# Substitutions in a minibinder against a glutamyl-tRNA amidotransferase

The binder covers a mostly helical surface of a glutamyl-tRNA amidotransferase from Candidatus Roizmanbacteria, where a hydrophobic patch lies between acidic side chains and an arginine carried on a loop. All structures and outcomes described here are computed predictions, not measurements.

The target, possibly a single domain of the protein, has the sequence: MSKFQCPIFEFCHWDLELYLTFDIGYWGFLCYTYFMLRQQIQADIIRFAKEKKQQEVEVLRGIFSAIKNQEIELKRELNDEEVIKILKKYTKDLKEANEMFEVGGRDDLIEQNNSEIEIVSVYMPPELSDEEIEKTVRTVLEKMPDEKNVGRLIGLSVKELAGGADGSRVAEIVRKIVN

The 77-residue minibinder starts as: SPLIDIIINELYDLMVKGNPRARAAARRIAKKLMGRDDDDDDDEEIPEAAAAMLERAARNGGDVDDADQRRVLRLLR

Backbone model:
Amino acid sequence: MSKFQCPIFEFCHWDLELYLTFDIGYWGFLCYTYFMLRQQIQADIIRFAKEKKQQEVEVLRGIFSAIKNQEIELKRELNDEEVIKILKKYTKDLKEANEMFEVGGRDDLIEQNNSEIEIVSVYMPPELSDEEIEKTVRTVLEKMPDEKNVGRLIGLSVKELAGGADGSRVAEIVRKIVN
Amino acid sequence: SPLIDIIINELYDLMVKGNPRARAAARRIAKKLMGRDDDDDDDEEIPEAAAAMLERAARNGGDVDDADQRRVLRLLR
Repeated sequence: MSKFQCPIFEFCHWDLELYLTFDIGYWGFLCYTYFMLRQQIQADIIRFAKEKKQQEVEVLRGIFSAIKNQEIELKRELNDEEVIKILKKYTKDLKEANEMFEVGGRDDLIEQNNSEIEIVSVYMPPELSDEEIEKTVRTVLEKMPDEKNVGRLIGLSVKELAGGADGSRVAEIVRKIVN
Repeated sequence: SPLIDIIINELYDLMVKGNPRARAAARRIAKKLMGRDDDDDDDEEIPEAAAAMLERAARNGGDVDDADQRRVLRLLR
């Protein structure tokens, strides 16, 4: 019996022996641990090393080192939300460096940082679109229709978005709406 | 100041090529150096301290010594 589609049908024999050779208790536990973000990053370090993708290995090892340092401090393993927080800080630091590199005319370093950001982005939830950010900003404005302090609007909008958007993107959208 | 610009570019390289501690230190120091208004008040002490820190980090595999970082940051306020 096969409810699961196989692209090459002639290699997919649905016999009961396949079900019996996979002890779901033990194998299910191993598969479950692969779905946690911490374990996914650790497994990907090994996979990228076998694929000889040196840059990905170096970036992920640096991130995993930051995870381990936090785990030592907390004396427990990090959950997915805590790992995402580390990834967001890593990305934010790279973007801040890029602002300095732009002033210094170091486009070569910006390109390197953007490559790292792209690698990290695979493990993060999708960023909110400009339309979703604008919707939230307009909601904040409806609660405070006479507010003239752009900085306060930005701060409240960033808080309402719960870290789903970079503060500079929120600031640009707020300025666009208020003007 | 040309000397401070050289130091900032060395810090930029460290911000990309350094380990996580060195990257954080380089970022903090570069940000403070870039925020200074009086390049004419160039105290030879600040560029000399930053250069010494970077030279020791290069010998120590890119690792920035905590005492060096604190000294440079103290001079920068």

From the binder's first helix, Tyr12, Met15 and Val16 cover the patch around target Met100 and Phe101, while Asn9 and Asp13 engage target Arg106. The second helix adds Met34 and pairs Arg23, Arg27 and Lys31 with target Glu116, Asp93 and Glu96, respectively. Each round alters the best design so far, called the parent sequence.

## Round 1: M15L+A30L

Leucines replace binder Met15, which rests against target Ala97, Met100 and Phe101, and binder Ala30, which only grazes Met100. Relative to the parent sequence, M15L+A30L makes the predicted interaction much weaker, and the pair is discarded. The variant cannot be placed reliably on the target. A branched leucine may fit less well than flexible methionine, or may crowd position 30, but the two effects cannot be separated.

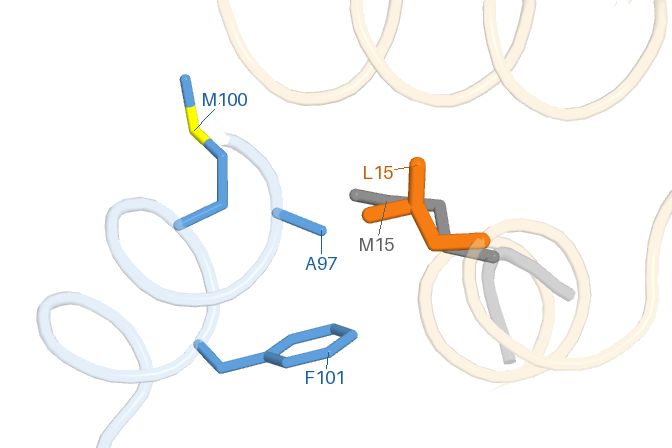
M15L is shown with the old side chain in gray, the new one in orange, and target Ala97, Met100 and Phe101 in blue. Here and below, any dashes link polar atoms that lie close in one sampled model; some don't hold up in repeat predictions, and the text doesn't count them.

## Round 2: V16L

Leucine replaces binder Val16, which touches target Phe101, Leu109 and Gln112. In terms of predicted binding, V16L is a large step backward, so valine stays. No dependable complex emerges, which suggests that this hydrophobic site has little room for a longer side chain.

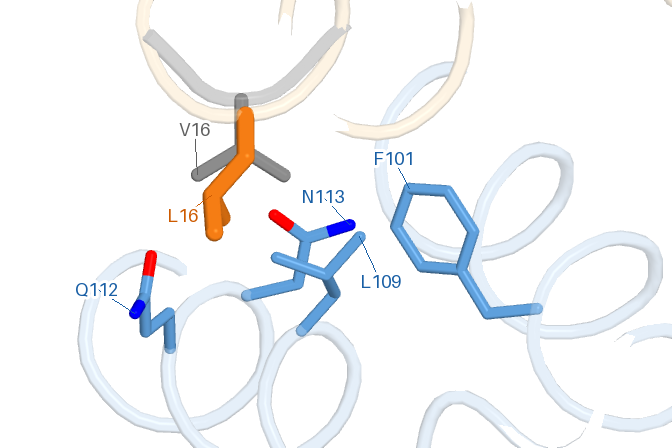
V16L is overlaid on the earlier pose beside target Phe101, Leu109, Gln112 and Asn113.

## Round 3: R23N

Binder Arg23, which forms a salt bridge from the second helix to target Glu116, becomes asparagine. Modelled binding by the R23N variant trails far behind that of the parent sequence, and arginine is retained. The new binding geometry is uncertain, but a short, neutral amide probably lacks both the reach and the charge to pair with Glu116.

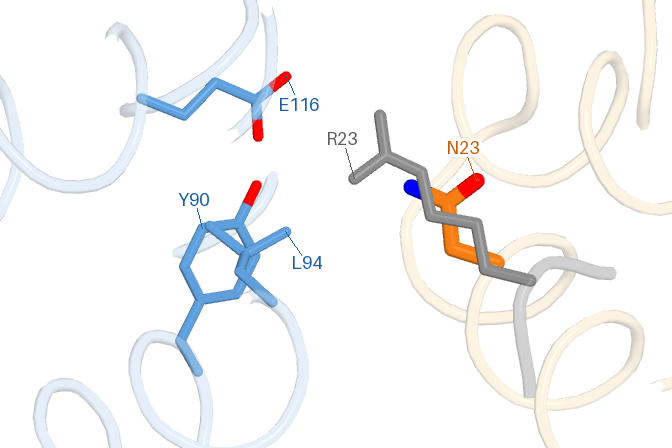
R23N appears with target Tyr90, Leu94 and Glu116.

## Round 4: N9E

Glutamate replaces binder Asn9, a hydrogen-bond partner of target Arg106. According to the model, binding after N9E moves downward, and the substitution is dropped. Although glutamate could in principle pair with arginine, no trustworthy pose supports this. One possibility is that a second acid, a helical turn from binder Asp13, concentrates too much negative charge.

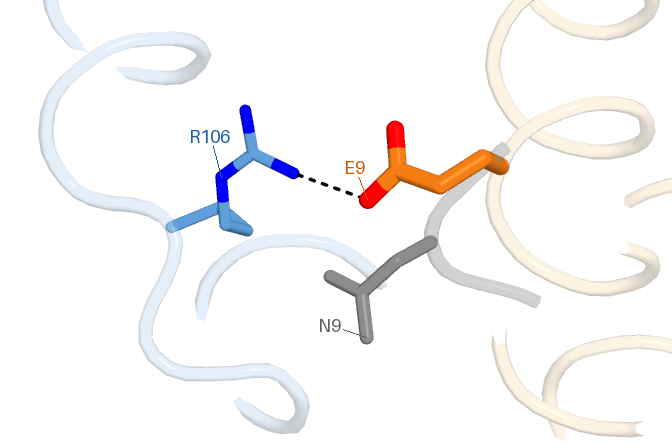
N9E is drawn next to target Arg106.

## Round 5: Q69E

Binder Gln69, in the fourth helix and without lasting contact with the target, becomes glutamate. Q69E makes the predicted interaction stronger and enters the parent sequence. Glu69 has no steady partner on the target either, so the contacts do not explain the gain.

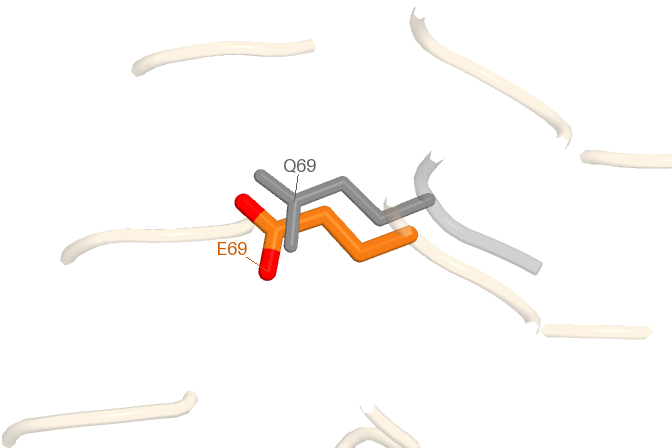
Q69E is shown with no target residue near enough to draw.

## Round 6: D13F

Phenylalanine replaces binder Asp13, which is salt-bridged to target Arg106. For computed binding, D13F is a major setback and is not kept. The binder's placement becomes unreliable, plausibly because a bulky, uncharged ring cannot balance the arginine's charge as a carboxylate does.

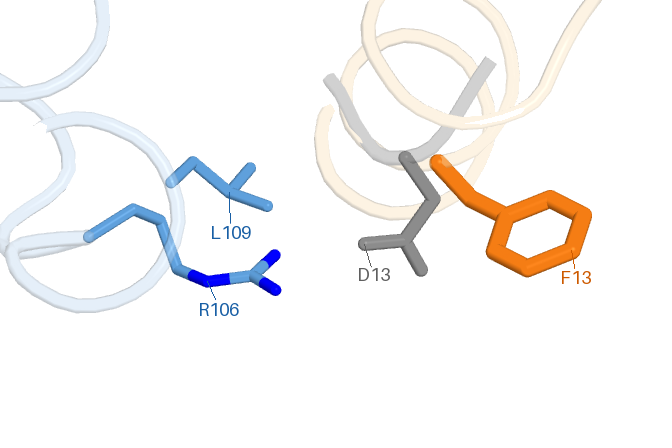
D13F is superimposed on the earlier pose with target Arg106 and Leu109.

## Round 7: D13Q+R23K

Binder Asp13, paired with target Arg106, becomes glutamine. Binder Arg23, which now hydrogen-bonds to target Tyr90 as well as bridging to Glu116, becomes lysine. Predicted binding by this variant falls far short of that of the parent sequence, which stands. No clear pose results. Glutamine removes a charge, while lysine keeps one but lacks arginine's reach and broad hydrogen-bonding group, so either or both could be responsible.

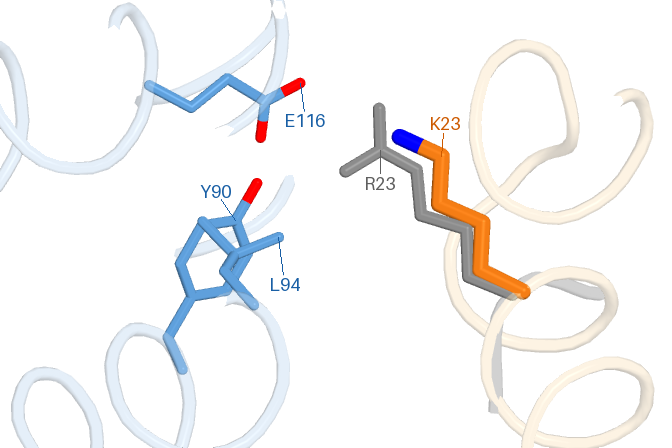
R23K is laid onto the earlier pose near target Tyr90, Leu94 and Glu116.

## Round 8: Y12F

Phenylalanine replaces binder Tyr12, which lies against target Met100, Phe101 and Arg106 and hydrogen-bonds to the Met100 backbone. In the model, binding after Y12F moves sharply upward, and the substitution is carried forward.

Phe12 keeps the same packing partners without the hydrogen bond. Elsewhere, binder Arg27 comes near the likewise positive target Lys89, which is unlikely to help. A hydroxyl must give up water to enter an interface, and here its hydrogen bond may not repay that cost, or may hold the ring in a poorer position.

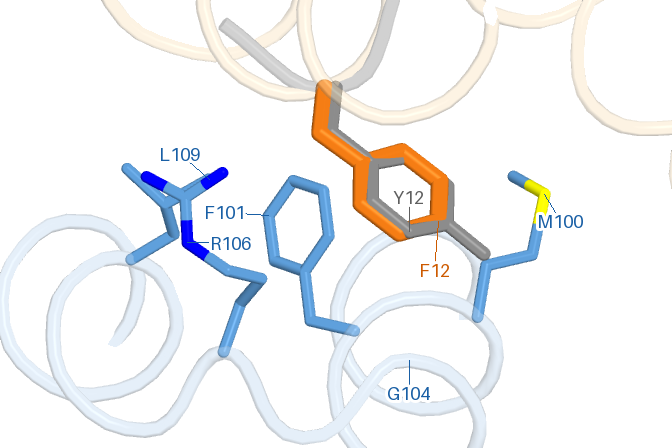
Y12F is shown among target Met100, Phe101, Gly104, Arg106 and Leu109.

## Round 9: F12A+K31Y

Binder Phe12, seated on target Met100, Phe101 and Arg106, becomes alanine, and binder Lys31, now only brushing Met100, becomes tyrosine. F12A+K31Y makes the computed interaction far weaker, and neither substitution is kept. The complex is no longer well defined. Removing the ring probably leaves a gap over the hydrophobic patch, although the new tyrosine may also contribute.

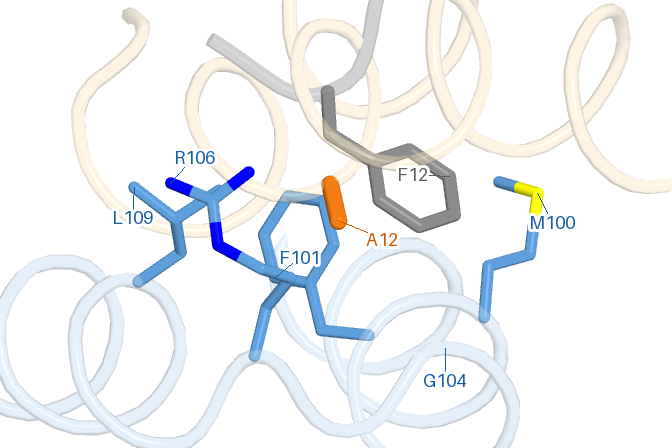
F12A is overlaid on the earlier pose with target Met100, Phe101, Gly104, Arg106 and Leu109.

## Round 10: F12L+R23V

Leucine replaces the same Phe12 ring, and valine replaces binder Arg23, the partner of target Glu116. In predicted binding, F12L+R23V is a long step back from the parent sequence and is set aside. The model finds no convincing arrangement. Leucine offers no flat aromatic face and valine cannot form a salt bridge, but the pairing leaves open whether Leu12 alone would be tolerated.

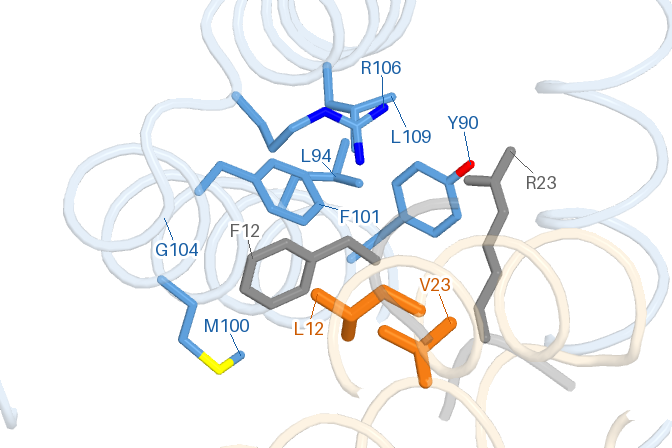
F12L+R23V is placed on the earlier pose with target Tyr90, Leu94, Met100, Phe101, Gly104, Arg106 and Leu109.

## Round 11: N9P

Binder Asn9, still hydrogen-bonded to target Arg106, becomes proline. Expected binding by the N9P variant trails that of the parent sequence, so asparagine remains. Pro9 makes only glancing contact with Arg106, while binder Lys31 settles against target Met100. The lost hydrogen bond is a likely cause, and proline may also strain the first helix.

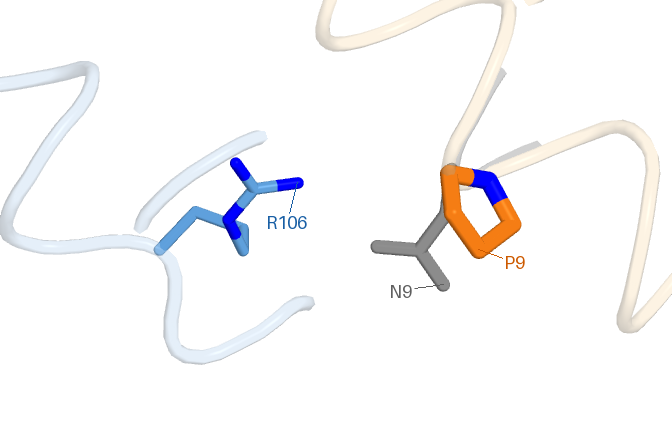
N9P is shown beside target Arg106.

## Round 12: F12Y+M34L

Binder Phe12, against target Met100, Phe101 and Arg106, returns to tyrosine, and leucine replaces binder Met34, which spans target Met100 and Val103. Modelled binding after F12Y+M34L moves downward, and the parent sequence is unchanged. Tyr12 regains its backbone hydrogen bond but leaves Arg106, and Leu34 retains only Met100. Round 8 suggests that the hydroxyl is unfavorable, so the separate effect of M34L is unknown.

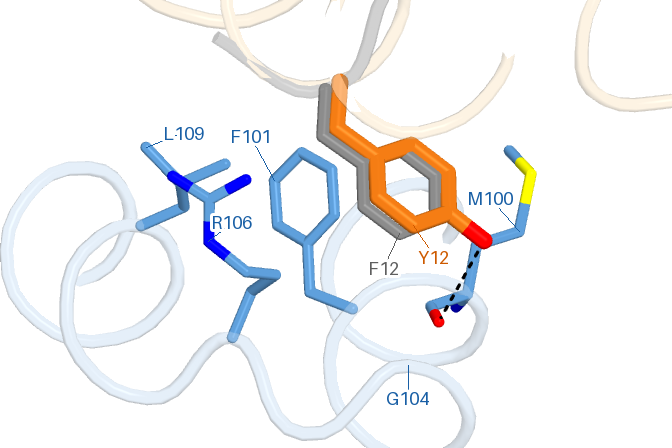
F12Y appears with target Met100, Phe101, Gly104, Arg106 and Leu109.

## Round 13: M34Y

Tyrosine replaces binder Met34 at its contact with target Met100 and Val103. M34Y makes the predicted interaction much weaker and is rejected. Tyr34 keeps Val103 but loses Met100. Binder Phe12 also loses its packing against target Arg106, and the positive binder Lys17 approaches that arginine. These distant changes suggest that the rigid ring shifts the binder across the surface.

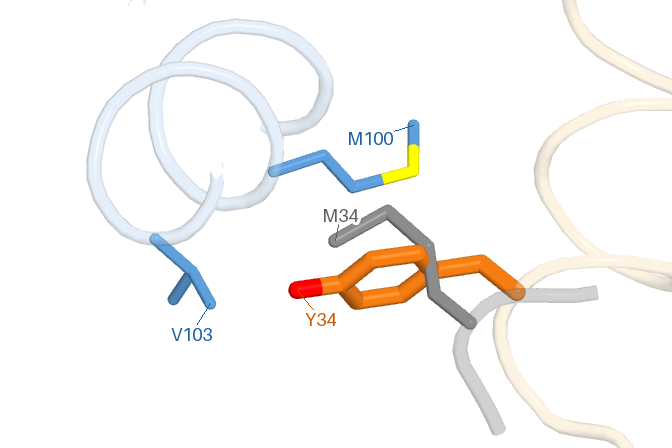
M34Y is drawn with target Met100 and Val103.

## Round 14: D13E+P20L

Binder Asp13, the salt-bridge partner of target Arg106, becomes glutamate, and binder Pro20, in the second helix with no stable target contact, becomes leucine. In terms of computed binding, D13E+P20L is an improvement, and both substitutions join the parent sequence.

Glu13 preserves the salt bridge, though it lies near the similarly charged target Asp108. Leu20 now rests on target Tyr90, while binder Met15 loses contact with target Ala97. The added hydrophobic contact is a plausible source of the gain, but neither substitution is tested alone.

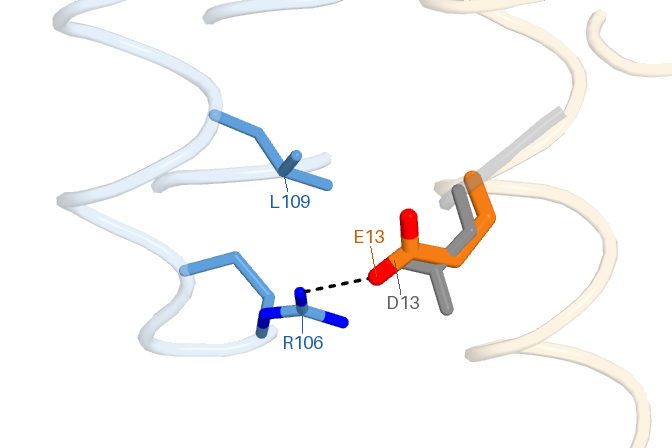
D13E is shown with target Arg106 and Leu109.

## Round 15: D37K

Lysine replaces binder Asp37, a loop residue with no persistent target contact. Predicted binding by the D37K variant resembles that of the parent sequence, which is retained. Lys37 also finds no steady partner, which is probably why reversing this charge matters little.

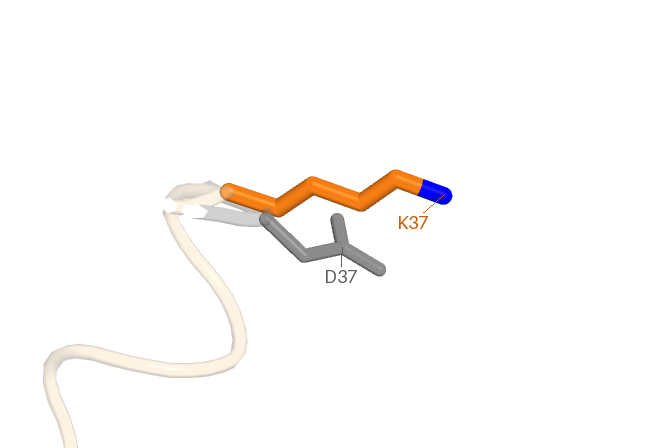
D37K is shown with no target residue within drawing distance.

## What the target asks of a binder

The best design carries Y12F+D13E+P20L+Q69E and is predicted to bind far better than the starting design, with a confidently modelled interface. Its sequence is: SPLIDIIINELFELMVKGNLRARAAARRIAKKLMGRDDDDDDDEEIPEAAAAMLERAARNGGDVDDADERRVLRLLR

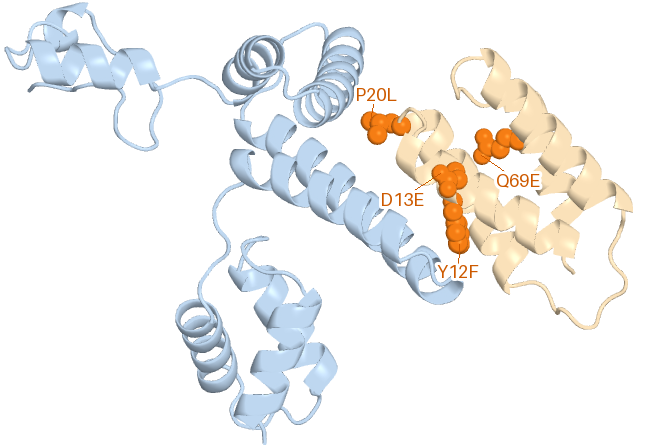
The final complex shows the target in pale blue, the binder in pale orange, and the side chains that differ from the start as orange spheres.

The predictions favor closely fitted nonpolar side chains around target Met100 and Phe101. On the binder, this means phenylalanine rather than tyrosine at position 12, compact valine at 16, and flexible methionine at 34. Met15 also covers this patch, although it is varied only as part of a pair.

Around this center, the predictions favor complementary polar groups. Binder Asn9 and an acid at position 13 hold target Arg106, and binder Arg23 reaches target Glu116 and Tyr90. Binder Arg27 bridges to target Asp93 but is never varied. Binder Leu20, against target Tyr90, is favored in combination with Glu13, and Glu69 helps for no visible reason.

The changes to avoid, on these predictions, are extra bulk at binder positions 16 and 34, loss of charge at 13 or 23, glutamate or proline at 9, and probably loss of the ring at 12.